# Side-chain requirements of a minibinder against an Atribacterota polymer-forming cytoskeletal protein

A binding site built largely of β-strands poses a problem of fit: a partner must cover exposed nonpolar side chains without burying polar groups unpaired. Here a 72-residue minibinder was varied against such a site on a polymer-forming cytoskeletal protein from Atribacterota. All structures and binding outcomes below were computed, and none came from an assay.

Target (possibly one domain of the protein): MSLIKSHESVKDVAILGDQTRLDGHYQGEGTVMIQGEFSGSIDSVNVIITRHGQSKAFIQAKNLEIWGTLAGFTHTEKVICRSSCRITGIIMSNGIAIEPGTTFEGGLTFPQTGDSGEK

Starting binder: SPIFRLPNGERIPGQPIGKPRLNPDGTVVFSDEFVIAGEVFDVPAEYDLDTQEFLLLEKDEKRVLKKYREAQ

The predicted pose of the binder on its target:
Amino acid sequence: MSLIKSHESVKDVAILGDQTRLDGHYQGEGTVMIQGEFSGSIDSVNVIITRHGQSKAFIQAKNLEIWGTLAGFTHTEKVICRSSCRITGIIMSNGIAIEPGTTFEGGLTFPQTGDSGEK
Amino acid sequence: SPIFRLPNGERIPGQPIGKPRLNPDGTVVFSDEFVIAGEVFDVPAEYDLDTQEFLLLEKDEKRVLKKYREAQ
């Protein structure tokens, strides 16, 4: 029990700084915060695209929070689209929360077959 | 609605319903299941990040087109 405190259940946090550009594949079990430009793929538990973040990516995560720009395909359990975000491509998610002001160019894809249709 | 691009260049509307799989090397196999013209297809497709369209494999083109054209 006490050894858990020395290794606290702190999830990995990866931060792509706002003046950074990265092309590649990220795989982890924590939180990825995109403040700069990312291109490629992300497999993580939590993904946050900040207001200045720009992502062109495949994203697989449990939770995705978007303040900035996202182009690509996402597959999540939950996504929150903040009022400042701009999204193109496909969002496939079991739970989608969209704030007024969100811009979509492309489409949202929900499971339409009655399994988890949010419409 | 999402667009599926066939090897012959035709574009048809469809809906991905299967779960995508992100491989460890960063490649993605998108959707083993999708709906085209009211029919469920169990065929693999890839997602093109540049065009934002799904790409169907050549072996599945004729089967998908047949069902799509029959529904028109």
């Amino acid at each position: 029990m006490s050894l858990i405190k020395s290794h606290e259940s702190v999830k990995d946090v990866a931060i792509l700084g706002d003046q950074t550009r990265l092309d590649g594949h990220y795989q982890g079990e924590g939180t990825v915060m995109i403040q700069g430009e990312f291109s490629g793929s992300i497999d993580s538990v939590n993904v946050i695209i900040t207001r200045h973040g720009q992502s062109k990516a495949f994203i697989q995560a449990k939770n995705l929070e978007i303040w900035g720009t996202l182009a690509g395909f996402t597959h999540t359990e939950k996504v929150i689209c903040r009022s400042s975000c701009r999204i193109t491509g496909i969002i496939m998610s079991n739970g989608i929360a969209i704030e007024p002001g969100t811009t979509f160019e492309g489409g949202l894809t929900f499971p339409q077959t009655g399994d988890s249709g949010e419409k | 609605s999402p667009i599926f691009r066939l090897p012959n260049g035709e574009r048809i509307p469809g809906q991905p319903i299967g779960k995508p799989r992100l491989n460890p090397d960063g490649t993605v196999v998108f959707s083993d299941e999708f709906v085209i013209a009211g029919e469920v297809f169990d065929v693999p497709a890839e997602y093109d990040l540049d065009t934002q369209e799904f790409l169907l494999l050549e072996k599945d083109e004729k089967r998908v087109l047949k069902k799509y054209r029959e529904a028109q």

In the starting model, binder residues P20, V28, F30, Y47 and F54 lay against a patch formed by target F58, F73, I90 and M92. Binder D50 made a salt bridge with target K56. Each variant was built from, and compared with, the best design so far, termed the template. Mutated positions always belong to the binder.

## 1. P2→K

P2, in the N-terminal loop, rested against target I90. The predicted effect of P2→K on binding was detrimental. No reliable complex was obtained, possibly because a flexible, charged lysine replaced a compact ring beside a hydrophobic residue.

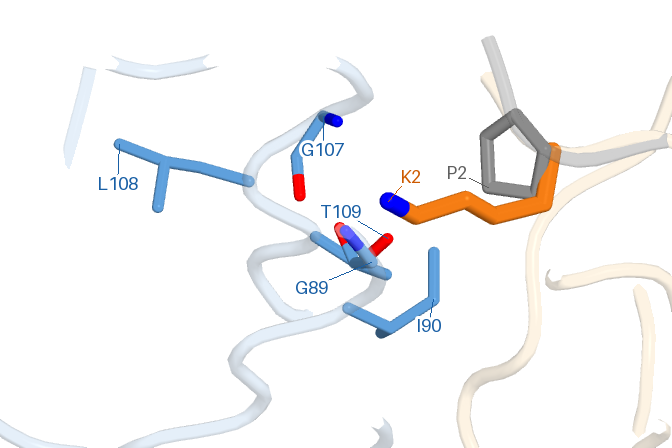
P2→K overlaid on the earlier pose near target I90 and G107, with the old side chain gray, the new one orange and target residues blue. In every panel, a dashed line is a polar contact in that particular model; the discussion ignores those that don't recur across predictions.

## 2. F54→V

F54, on strand 7, contacted target F73 and I90. Prediction placed F54→V about level with the template, which was kept. Valine only grazed I90, but binder P16 now reached that residue, perhaps compensating for the missing ring.

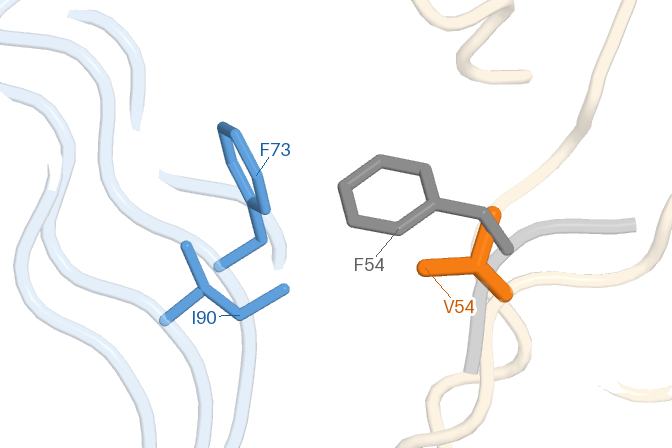
F54→V with target F73 and I90.

## 3. Q15→E, G18→Y and Y47→L

Q15 and G18 lightly touched target T109 and M92, respectively, while Y47 on strand 6 lay against target F58, G72, F73 and I90. With these three mutations, predicted affinity fell sharply. The binder had no dependable placement. Loss of the broad tyrosine ring was a plausible cause, though inseparable from the other changes.

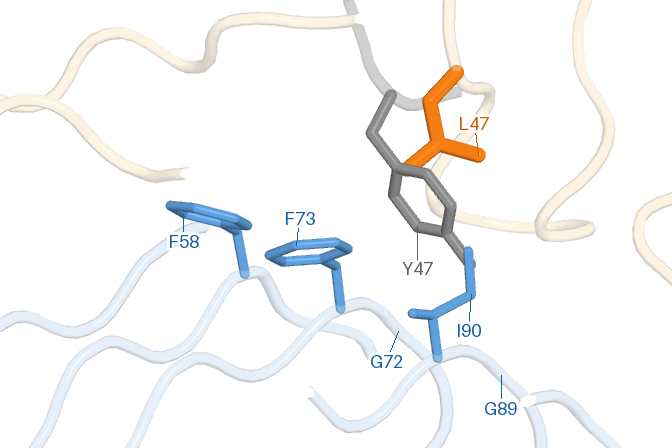
Y47→L with target F58, G72, F73 and I90.

## 4. P20→G, R21→Y and F30→L

Loop residue P20 contacted target F73, H75 and M92, F30 on strand 5 met F73, and R21 had no stable partner. The affinity prediction for this combination was a steep decline from the template. The complex was not confidently modelled. Glycine may have loosened the loop while removing its nonpolar contact, but no mutation was isolated.

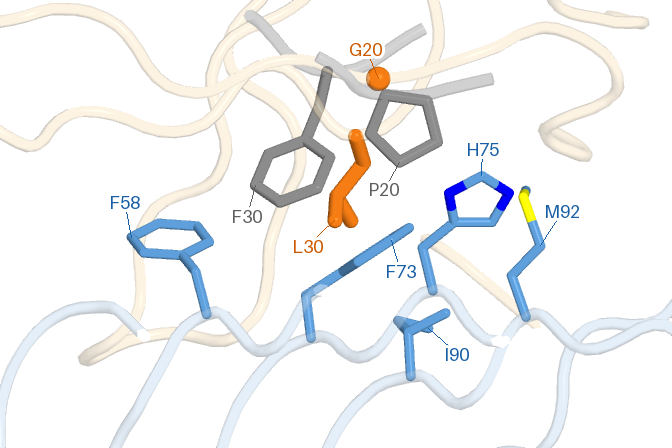
P20→G and F30→L overlaid on the earlier pose, with target F73, H75 and M92.

## 5. P16→L and P24→S

P16 on strand 3 lay against target T109, and loop residue P24 brushed target H25 and Q27. The computed effect of the pair was neutral, and neither was retained. L16 reached target F73 and M92 instead, while S24 remained peripheral, suggesting an exchange of comparable contacts.

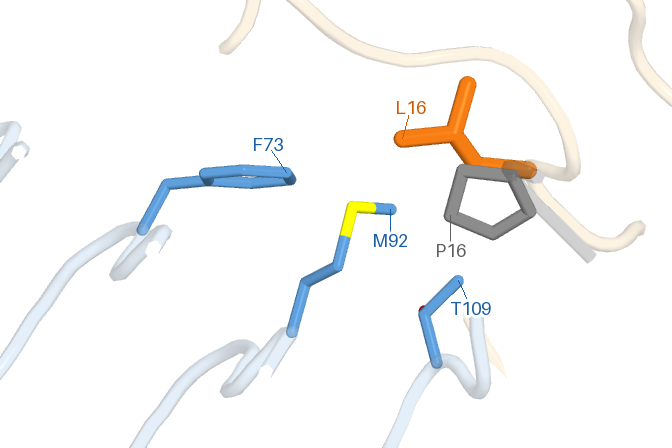
P16→L with target F73, M92 and T109.

## 6. Q15→R and F30→V

Q15 made marginal contact with target T109, and F30 rested on target F73. Prediction ranked the double mutant above the template, which it replaced. R15 still only skimmed T109 and V30 still met F73, while binder G26 lost its backbone hydrogen bond to target S41. The contacts did not explain the gain.

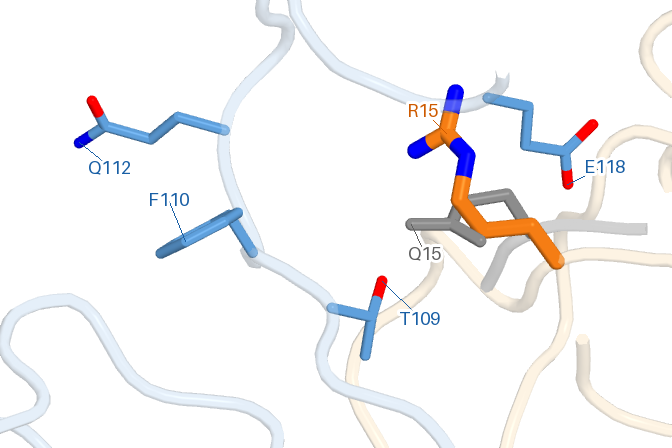
Q15→R with target T109, F110, Q112 and E118.

## 7. V30→F and D32→L

V30 contacted target F73, whereas D32, on the same strand, had no persistent contact. With both mutations, predicted affinity held steady, and the template stood. The binder shifted: F30 covered target F73 and I90, but L32 found no partner. New contacts with target M92 and P111 were apparently offset by losses, including binder P2 against target I90.

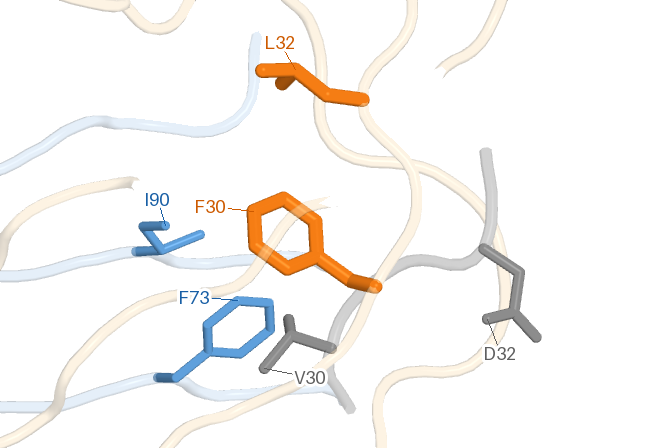
V30→F and D32→L with target F73 and I90.

## 8. L49→I

Loop residue L49 sat against target A57 and G72. The affinity prediction for L49→I showed no clear departure from the template, so leucine stayed. Isoleucine kept both contacts and added target K56, consistent with a site accepting either of these equally sized aliphatic groups.

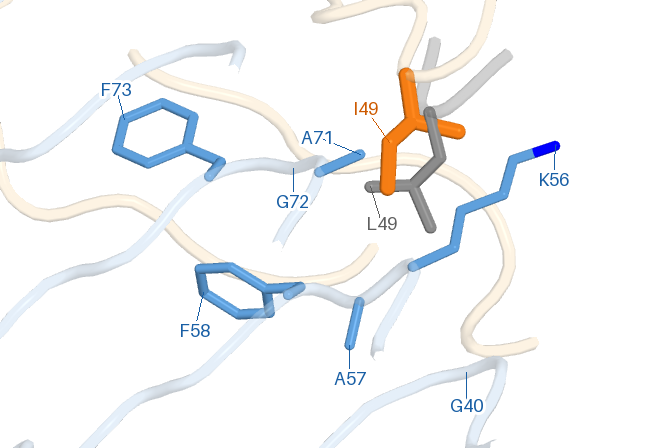
L49→I with target K56, A57 and G72.

## 9. G14→A

G14 lay in a loop without stable target contact. The predicted effect of G14→A was favorable, and this variant became the template. Alanine made no steady contact either, so any benefit was probably indirect, perhaps through a stiffer backbone.

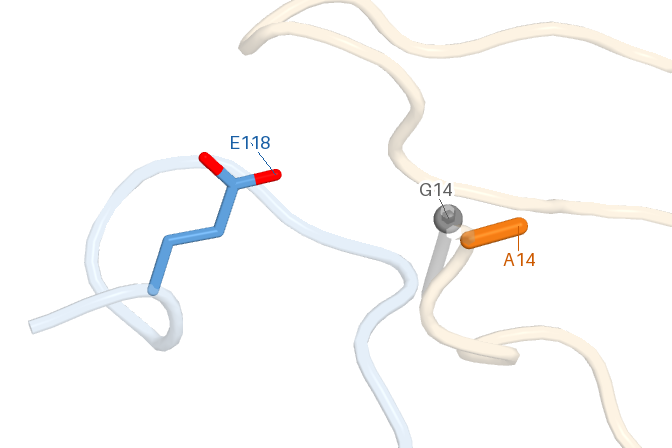
G14→A with target E118.

## 10. Y47→F

Y47 contacted target G72, F73 and I90. Prediction placed Y47→F below the template. Phenylalanine preserved those contacts, but binder Q52 left target T88 and hydrogen-bonded to the target G72 backbone instead. The tyrosine hydroxyl may therefore have helped organize this polar edge.

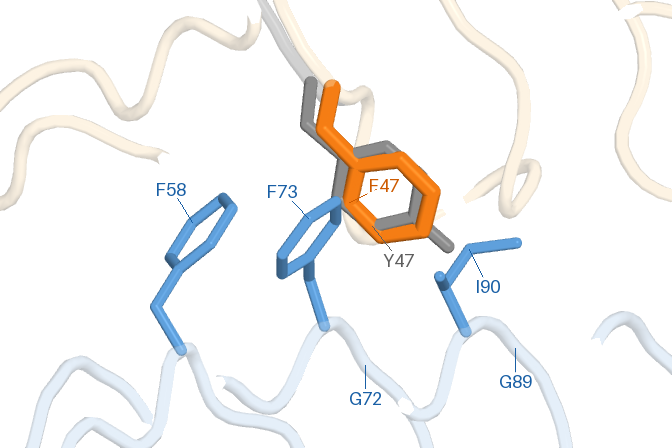
Y47→F with target G72, F73 and I90.

## 11. V30→F

In the current template, V30 made no lasting target contact. When V30→F was introduced alone, predicted affinity fell. The ring reached target F73, but a hydrogen bond between binder R15 and target T109, present in this template, disappeared. In these surroundings, the added bulk may have disturbed neighboring interactions.

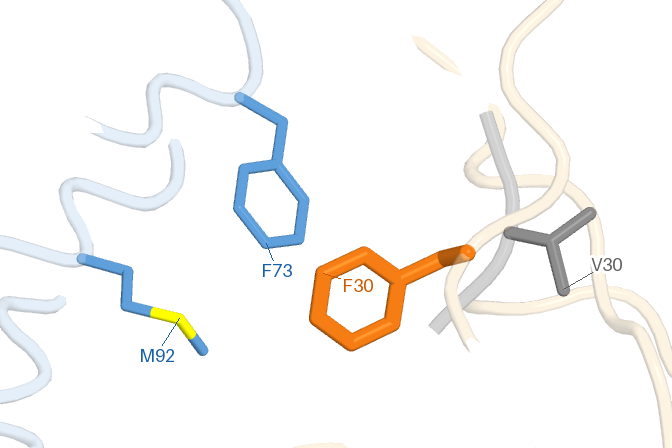
V30→F with target F73 and M92.

## 12. L22→V

L22 on strand 4 lay against target S41 and F58. The affinity prediction for L22→V was a large decline. Valine lost both contacts and only grazed target H25, suggesting that leucine's additional reach was needed.

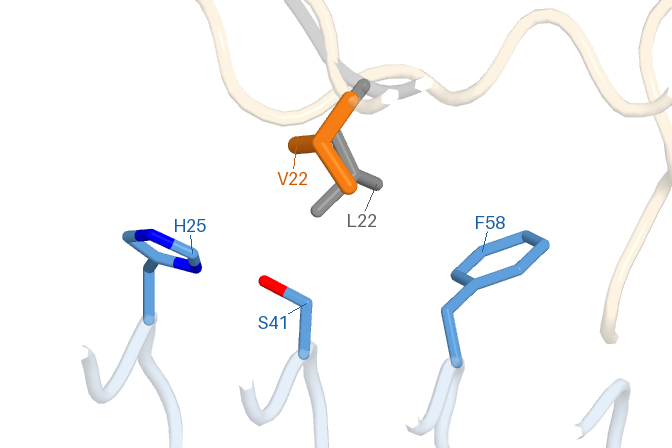
L22→V with target H25, S41 and F58.

## 13. G18→S

Loop residue G18 made slight contact with target M92. The computed effect of G18→S was detrimental. Serine touched M92 just as lightly, and binder L49 gained contact with target K56. These contacts did not account for the decline; the loop may have favored a backbone conformation suited to glycine.

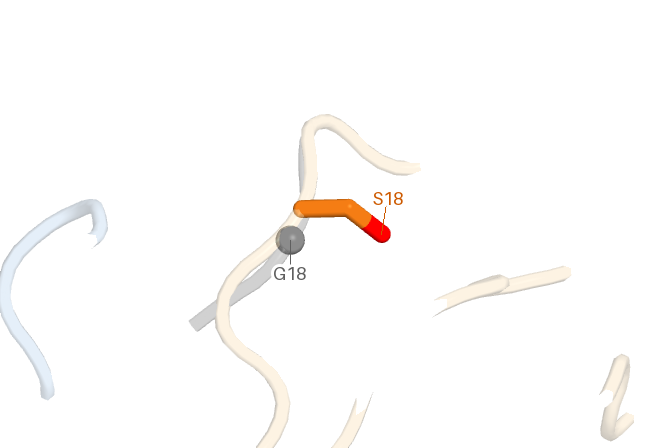
G18→S, with no target residue near enough to be drawn.

## 14. P16→G and F54→V

P16 now contacted target I90 and M92 and made a backbone hydrogen bond to target T109, while F54 covered target F73 and I90. Prediction put the double mutant far below the template. No trustworthy complex emerged. Since F54→V alone had been tolerated in an earlier template, suspicion fell on glycine, or on trimming two neighbors of I90 together.

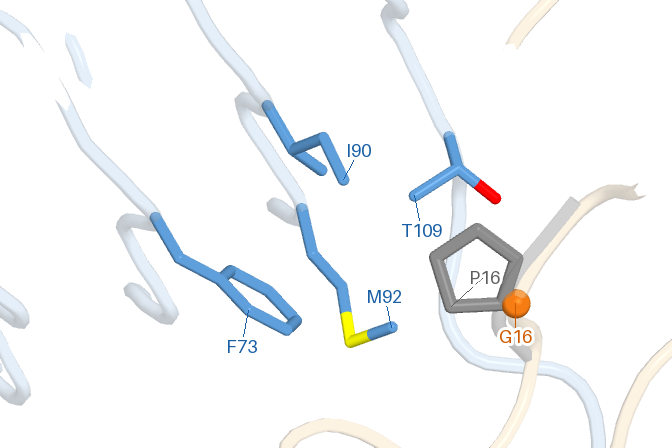
P16→G overlaid on the earlier pose, with target I90, M92 and T109.

## 15. P2→K, R5→K and Y47→F

P2 touched target I90 and G107, R5 on strand 1 had no steady contact, and Y47 lay on target G72, F73 and I90. With all three mutated, predicted affinity dropped steeply. The binding mode was unresolved. P2→K and Y47→F had each been unfavorable alone, so little could be inferred about R5→K.

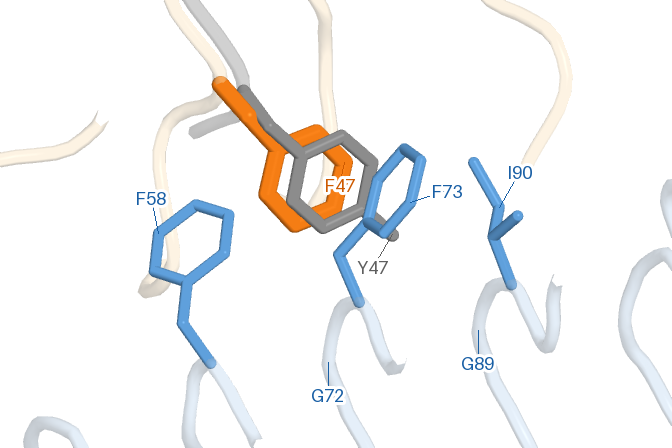
Y47→F with target F58, G72, F73 and I90.

## 16. L49→V

L49 contacted target A57 and G72. The affinity prediction for L49→V was a severe decline from the template. The binder could not be placed reliably. Because isoleucine had been tolerated, insufficient side-chain length was a likelier cause than β-branching.

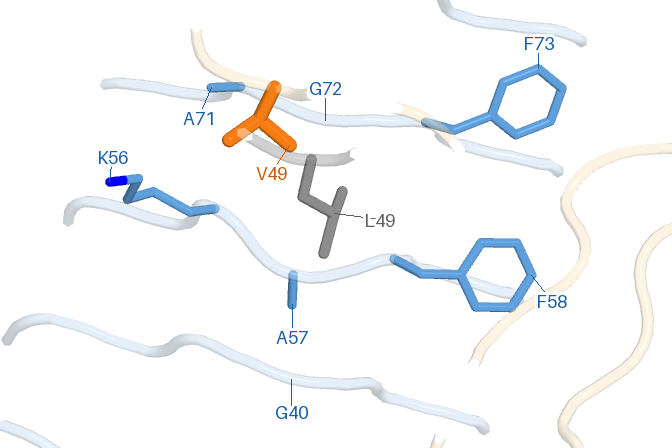
L49→V with target K56, A57 and G72.

## 17. V30→F, D32→L and F54→V

Neither V30 nor D32 had a stable partner, while F54 rested on target F73 and I90. The predicted effect of the three mutations was favorable, and they were carried into a new template.

The binder shifted so that F30 covered target F73, I90 and M92, L32 met target L108, and V54 met target G107. Binder P2 moved onto target L108 and F110, and binder I3 paired its backbone with target T109, which lost its hydrogen bond to R15. Shrinking residue 54 may have made room for F30 to take over the hydrophobic patch. In earlier templates, neither F54→V alone nor the other two together had improved the prediction, suggesting cooperation.

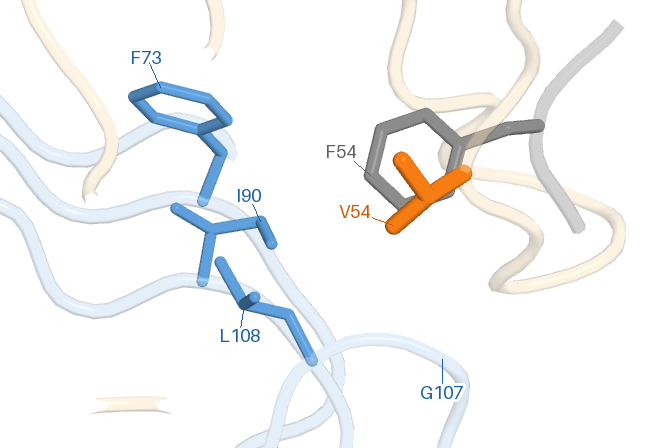
F54→V with target F73, I90, G107 and L108.

## 18. P2→K, P13→S and T27→I

P2 lay against target L108 and F110, while P13 and T27 had no consistent contacts. Prediction placed this variant below the template. None of the new residues engaged the target, and the backbone hydrogen bonds from binder I3 to target T109 and binder R5 to target G107 were lost. Lysine was the likeliest cause, given variant 1, but was not isolated here.

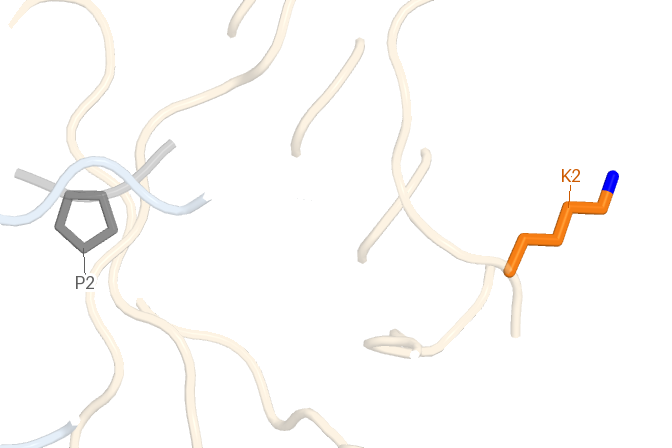
P2→K with the previous binder overlaid on the new pose and no target residue near enough to be drawn.

## 19. F4→S and P16→E

F4 on strand 1 contacted target L108, and P16 contacted target I90, M92 and L108. With these mutations, predicted affinity fell markedly. S4 lost its contact, E16 lay against target I90, M92 and F110, and binder P2 and I3 lost their hold on target L108, T109 and F110. Removing an aromatic group and placing a carboxylate among nonpolar residues could both have contributed.

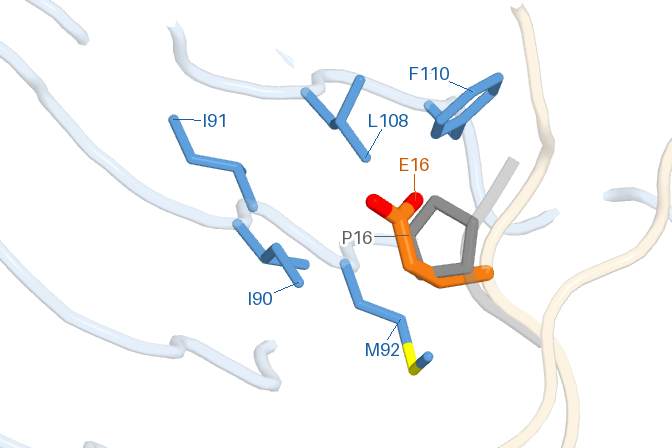
P16→E with the previous binder overlaid on the new pose, beside target I90, M92, L108 and F110.

## Final design and requirements of the site

Variant 17 was the best overall, with a confidently modelled interface and far better predicted binding than the start. It carried G14→A, Q15→R, D32→L and F54→V, with position 30 restored to phenylalanine.

Final binder: SPIFRLPNGERIPARPIGKPRLNPDGTVVFSLEFVIAGEVFDVPAEYDLDTQEVLLLEKDEKRVLKKYREAQ

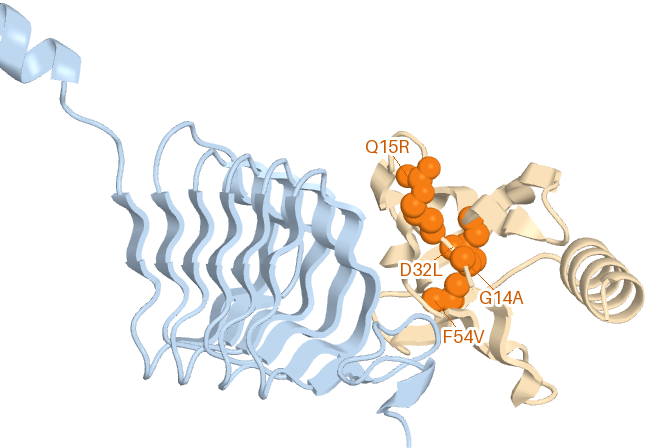
The final complex, with the target pale blue, the binder pale orange and side chains differing from the start as orange spheres.

The predictions favored continuous nonpolar coverage of target F58, F73, I90 and M92 by binder P16, P20, L22, V28, F30 and Y47. Phenylalanine at 30 appeared in a gain only alongside L32 and the smaller V54. Tyrosine was preferred to phenylalanine at 47, and in the final model it hydrogen-bonded to the target T88 backbone. Position 22 favored leucine and position 49 leucine or isoleucine, while binder D50 retained its salt bridge to target K56.

Along the target's G107–P111 loop, the predictions favored backbone pairing through binder I3 and R5, supported by nonpolar P2, F4 and L32 around target L108. Away from the main contacts, they preferred alanine at 14 and glycine at 18. They disfavored lysine at 2, valine at 22 or 49 and, on evidence from combined mutations only, glycine at 16 or 20, glutamate at 16 and serine at 4.